# Minibinder variants against Type II secretion system protein N

The target is Type II secretion system protein N from Rhodanobacter sp. 115.

Target sequence: MGARVQGIWPMQLDADAQWQNVSVDENGRRVTLGNFHLHAQGNGGVIQLELGDDGTGPLQAAGHASLSPLSWRYTLVLKPRTNDPALRQWLAGFGKLAPDGSLQLHGSGGLARLTSRMEQ

Starting binder: NHFTFIINQPGPIKPENAEEIAEEIAEQIVEQAEEQADEEHAEEGLMAAYTIAMARYFIIRILVAPRRN

Every structure and binding outcome here comes from computation, not experiment.

## 1. H2R, F3Y and I59Y

Q: Do the binder mutations H2R, F3Y and I59Y leave predicted binding stronger or weaker than at the start?

A: Stronger, and this variant becomes the current lead. Loop residue R2 adds a salt bridge to target D16, and strand residue Y3 keeps its backbone pairing while reaching target A15. In helix 2, Y59 gives up target W19 and only grazes V22. A positive charge suits this acidic target strand, but no single mutation can take the credit.

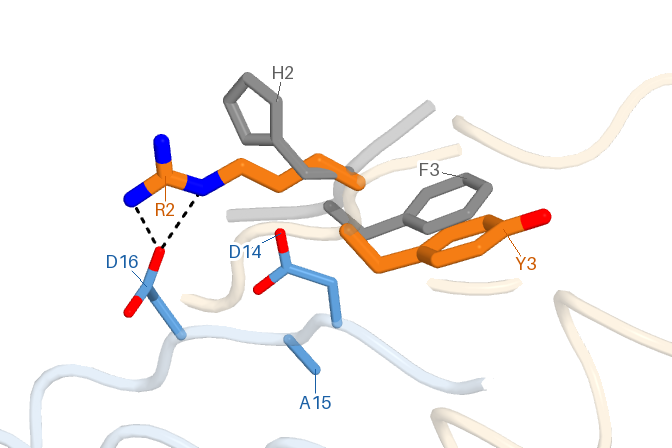
F3Y and H2R beside target D14, A15 and D16, with old side chains gray, new ones orange and target residues blue. Each close-up shows one of several predicted models, with close polar atoms joined by dashes; some don't hold up in repeat predictions, and the text doesn't count them.

## 2. I7L and V30A

Q: Before I order I7L with V30A, is the pair predicted to hurt binding?

A: No, it is predicted to help, and both mutations carry forward. Like the isoleucine, L7 pairs with the backbone of target Q18 and Q20 and rests on W19. Position 30, in helix 1, has no lasting target contact either way. The contacts do not explain the gain.

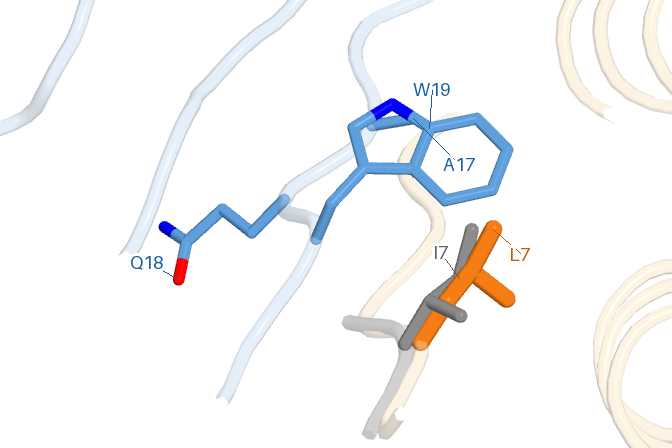
I7L beside target A17, Q18 and W19.

## 3. T51L and R67H

Q: If built, would a variant with T51L and R67H beat the current lead?

A: Probably not; its predicted binding falls short. In helix 2, T51 sits against target L13 and I47, whereas L51 merely brushes target L38. In the binder's tail, H67 keeps target G93 but loses W90 and F94. Either loss of hydrophobic contact could be responsible.

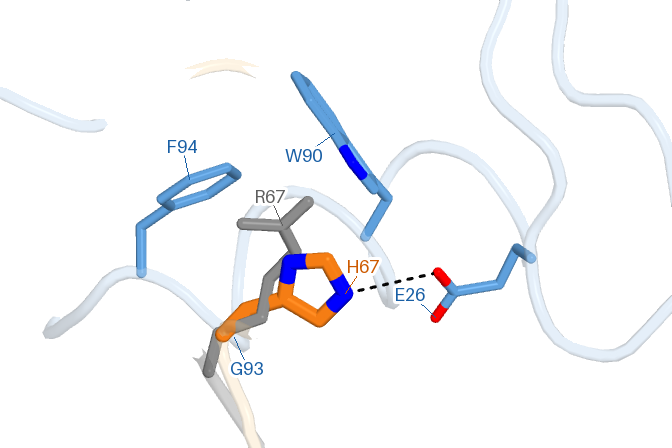
R67H near target E26, W90, G93 and F94.

## 4. E43R

Q: With E43R, is the binder expected to hold the target more or less tightly than the current lead does?

A: Neither; predicted binding is about equal, so E43 stays. This helix 2 glutamate makes no stable target contact. Arginine reaches the backbone of target G7, but an exposed hydrogen bond may gain little over bonding to water.

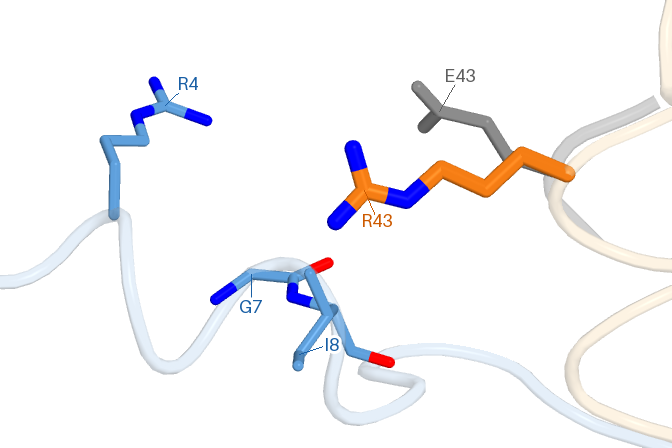
E43R near target R4, G7 and I8.

## 5. R56I

Q: Before R56I goes on the order sheet, should I expect it to hurt binding?

A: No, predicted binding improves greatly, and this variant becomes the current lead. In helix 2, R56 lies against target W19, while I56 contacts both W19 and L38. Nearby, binder I52 gains target A15 and binder A55 gains target L38, though a few contacts elsewhere drop away. Isoleucine probably fills this hydrophobic patch without the cost of burying a charge.

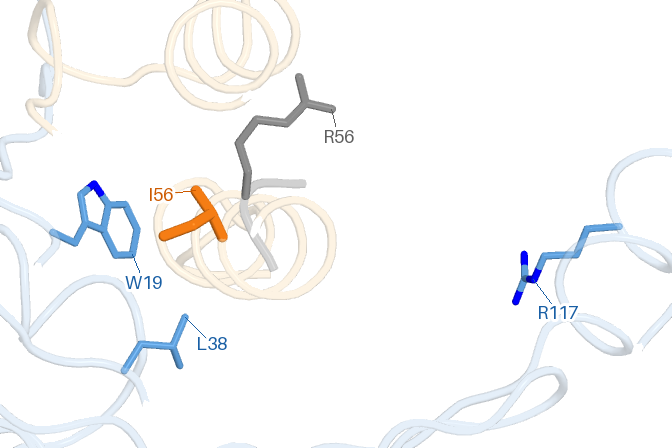
R56I with target W19, L38 and R117.

## 6. F5H

Q: Would an F5H variant outdo the current lead?

A: Probably not; they are predicted to be even, and F5 stays. Both residues touch target A17 and form backbone hydrogen bonds with D16 and Q18, a strand pairing that apparently does not require phenylalanine.

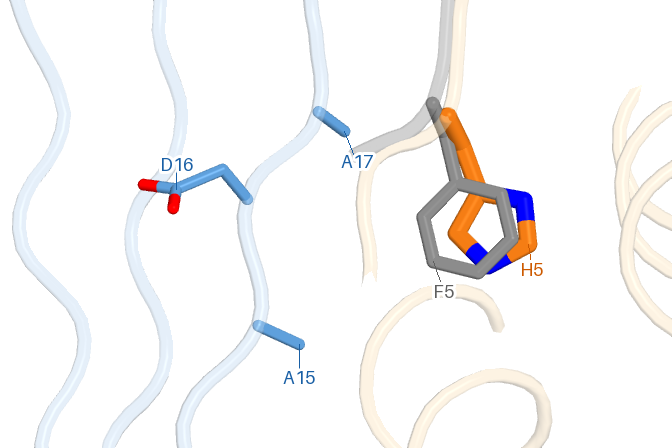
F5H beside target A15, D16 and A17.

## 7. F5Y

Q: Is binding expected to rise or fall with F5Y?

A: Neither, according to the prediction, so the current lead stands. Tyrosine preserves the same contacts with target D16, A17 and Q18, and its hydroxyl finds no new partner on the target.

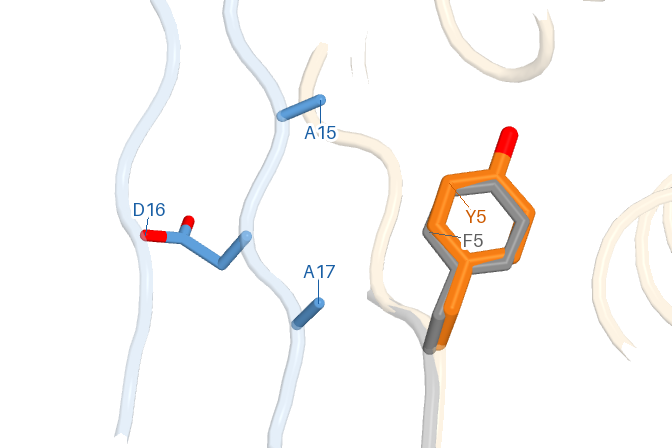
F5Y beside target A15, D16 and A17.

## 8. Y50F

Q: If I order Y50F, should I expect binding to suffer?

A: No, it is modelled as essentially neutral and is not kept. Neither ring at this helix 2 position engages the target consistently, which probably makes the hydroxyl dispensable.

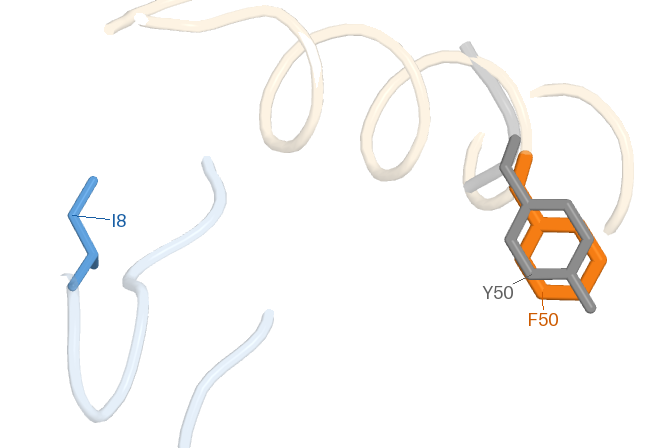
Y50F near target I8.

## 9. I25M and I56S

Q: Assuming it were built, would a variant with I25M and I56S beat the current lead?

A: Probably not; it is predicted to bind less well. M25, in helix 1, retains the contact with target W19, but S56 hardly reaches W19 or L38. Binder N8 and Q9 also lose hydrogen bonds to target N21 and Q20, respectively. A small polar serine on a hydrophobic patch is the likelier cause, though it is not tested alone.

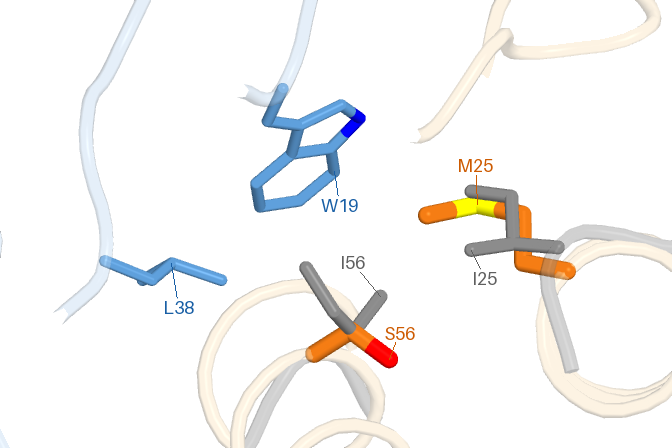
I56S and I25M with target W19 and L38.

## 10. T4N, L7R and Q9Y

Q: Do T4N, L7R and Q9Y leave the binder ahead of the current lead or behind it?

A: Far behind in predicted binding. On the binder's strand, position 4 remains marginal and R7 keeps its backbone pairing. In the following loop, Q9 hydrogen-bonds to target W19 and the backbones of Q20 and S23, whereas Y9 only skims Q20 and N21. Losing that network plausibly matters, although the other mutations may contribute.

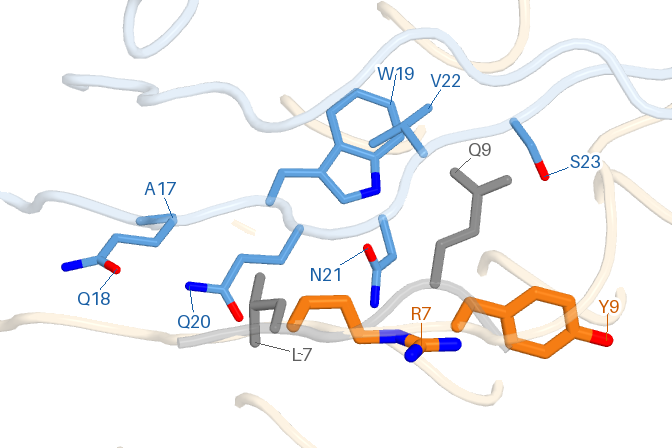
Q9Y and L7R along target residues A17 through S23.

## 11. Q9M

Q: Before I order Q9M, is it expected to hurt binding?

A: Yes, predicted binding suffers, so Q9 stays. Methionine keeps the backbone bond to target Q20 and lies against W19, N21 and V22, but loses the hydrogen bonds to W19 and the S23 backbone. This lone mutation suggests that nonpolar contact cannot replace glutamine's amide here.

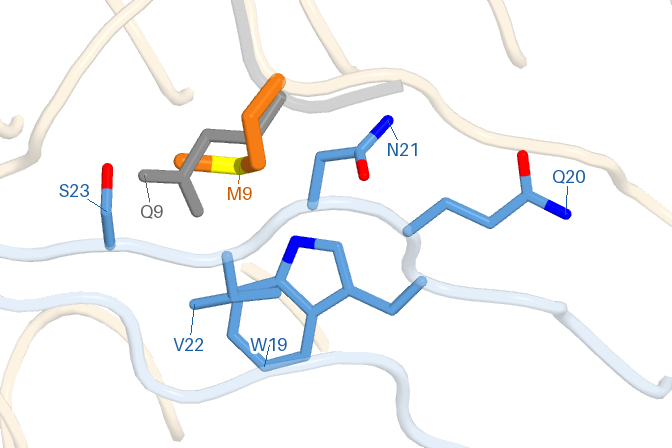
Q9M along target residues W19 through S23.

## 12. R2Q and R67Q

Q: Would a variant carrying R2Q and R67Q surpass the current lead?

A: Probably not; predicted binding is level, and neither is kept. Q2 trades salt bridges with target D14 and D16 for a hydrogen bond to D16. Q67 leaves target E26, W90, G93 and F94 for the D25 backbone. Binder P66 picks up target G93 and F94, which may compensate.

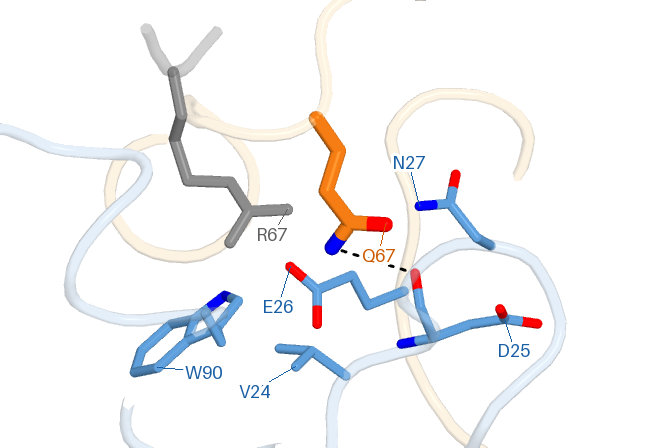
R67Q near target D25, E26 and W90, with the old binder overlaid on the new pose.

## 13. M47R, M54R and R68W

Q: Do M47R, M54R and R68W strengthen or weaken predicted binding?

A: Neither; it looks about equal, and the current lead stands. The helix 2 arginines lose the methionines' contacts with target P10 and W9, and tail residue W68 loses a backbone bond to target G93. Binder P66 takes over target G93 and F94 from binder R67. These peripheral contacts seem replaceable.

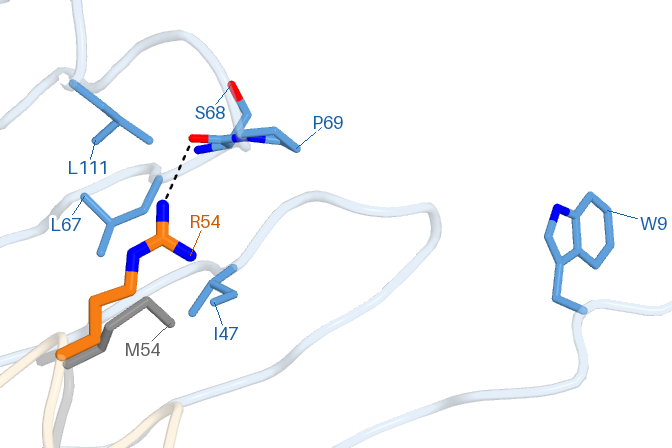
M54R near target W9, L67 and S68.

## 14. I56F and R67Y

Q: Before I add I56F with R67Y to an order, is the pair expected to hurt binding?

A: Yes, predicted binding drops sharply. F56 still meets target W19 and L38 and adds A17, while Y67 exchanges the salt bridge to target E26 and the contacts around W90 for backbone bonds at D25 and E26. Binder L63 loses target L33. The larger side chain at 56 may crowd the interface, but the two mutations' effects cannot be separated.

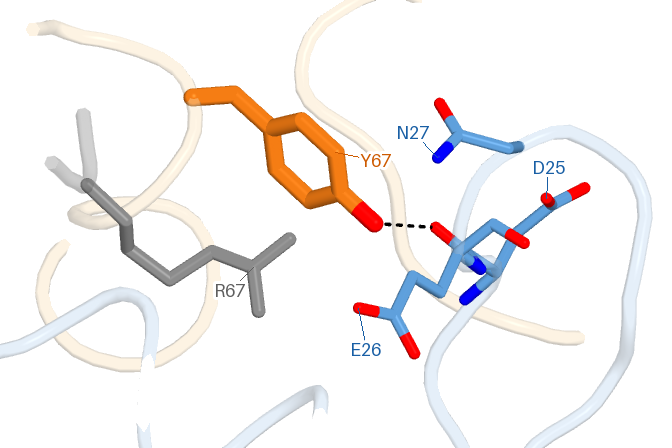
R67Y near target D25, E26 and N27, with the old binder overlaid on the new pose.

## 15. R2Q, A48G and A55M

Q: If made, would a variant with R2Q, A48G and A55M beat the current lead?

A: Probably not; it is predicted to fall far short. Q2 loses the salt bridges to target D14 and D16. In helix 2, position 48 stays marginal, and M55 keeps target L49 but loses L38. The binder shifts, and its T51 leaves target L13 and I47. Since R2Q is tolerated in variant 12, methionine's bulk or glycine's tendency to loosen helices seems the likelier cause.

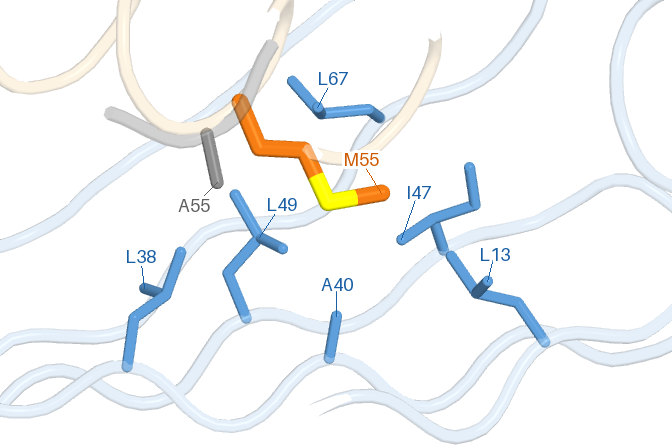
A55M among target L13, L38, I47 and L49.

## 16. L7Q and I52T

Q: Do L7Q and I52T leave the binder with a firmer or looser predicted hold on the target?

A: Looser, as modelled. Q7 preserves the backbone pairing with target Q18 and Q20, but T52, in helix 2, scarcely reaches target A15 and A17, which I52 covers. The smaller, more polar threonine may explain the decline, though L7Q could share the blame.

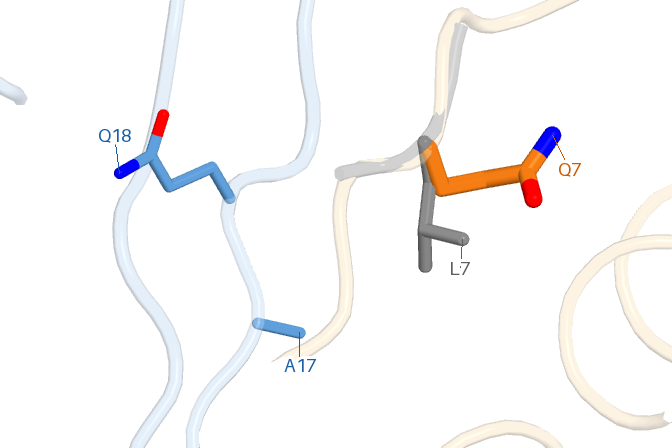
L7Q beside target A17 and Q18.

## 17. I6N

Q: Would ordering I6N cost me any predicted binding?

A: No, it is essentially neutral, and I6 stays. This strand residue only brushes target Q18 and Q20, and asparagine still brushes Q18, so there seems little to lose.

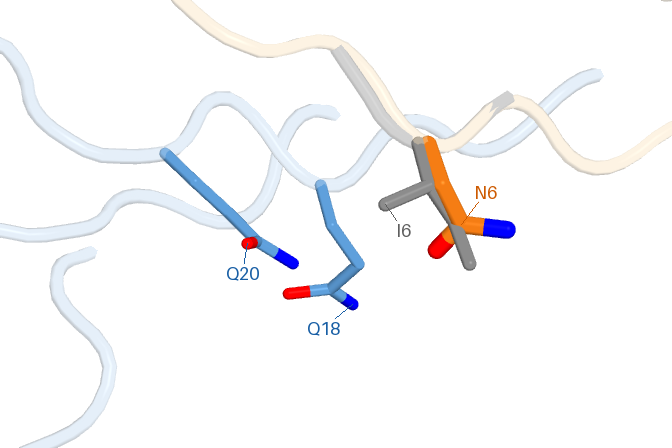
I6N beside target Q18 and Q20.

## 18. A48S, I56A and A65L

Q: Would a variant built with A48S, I56A and A65L outperform the current lead?

A: Probably not; its computed binding is weaker. Binder positions 48 and 65 touch the target only lightly before and after. A56 largely withdraws from target W19 and L38, and binder A55 loses L38 too. As with serine, position 56 is probably underfilled, though the mutation is again not isolated.

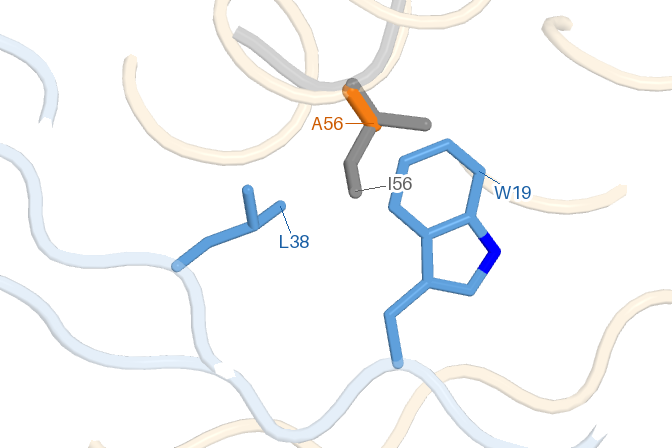
I56A with target W19 and L38.

## The resulting design

The best design is variant 5, which carries H2R, F3Y, I7L, V30A, R56I and I59Y. It is predicted to bind far better than the start, with a confidently modelled interface.

Final binder: NRYTFILNQPGPIKPENAEEIAEEIAEQIAEQAEEQADEEHAEEGLMAAYTIAMAIYFYIRILVAPRRN

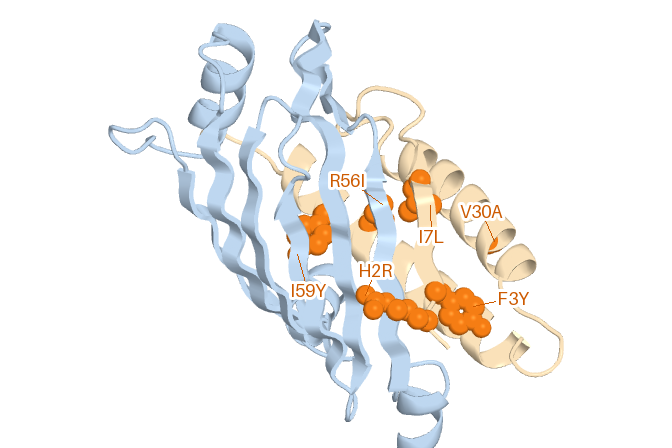
The final complex, with the target pale blue, the binder pale orange and side chains that differ from the start as orange spheres.

## What this target wants

The predictions favor a binder strand whose positions 3, 5 and 7 pair with the backbone of target D16, Q18 and Q20. Position 5 accepts phenylalanine, histidine or tyrosine. Just beyond the strand, they favor glutamine at 9, hydrogen-bonded to target W19 and S23, over methionine.

They also favor a closely fitted hydrophobic face on helix 2. The clearest gain comes from isoleucine at 56, against target W19 and L38. Around it, T51 meets target L13 and I47, I52 covers target A15 and A17, and binder A55 and Y59 lie against target L38 and L49. The salt bridges of binder R2 and R67 and the methionines at 47 and 54 appear negotiable.

The predictions argue most directly against arginine at 56 and losing the amide at 9. Combined mutations also suggest avoiding tiny or aromatic residues at 56, a smaller polar residue at 52, leucine at 51, and extra bulk at 55 together with glycine at 48.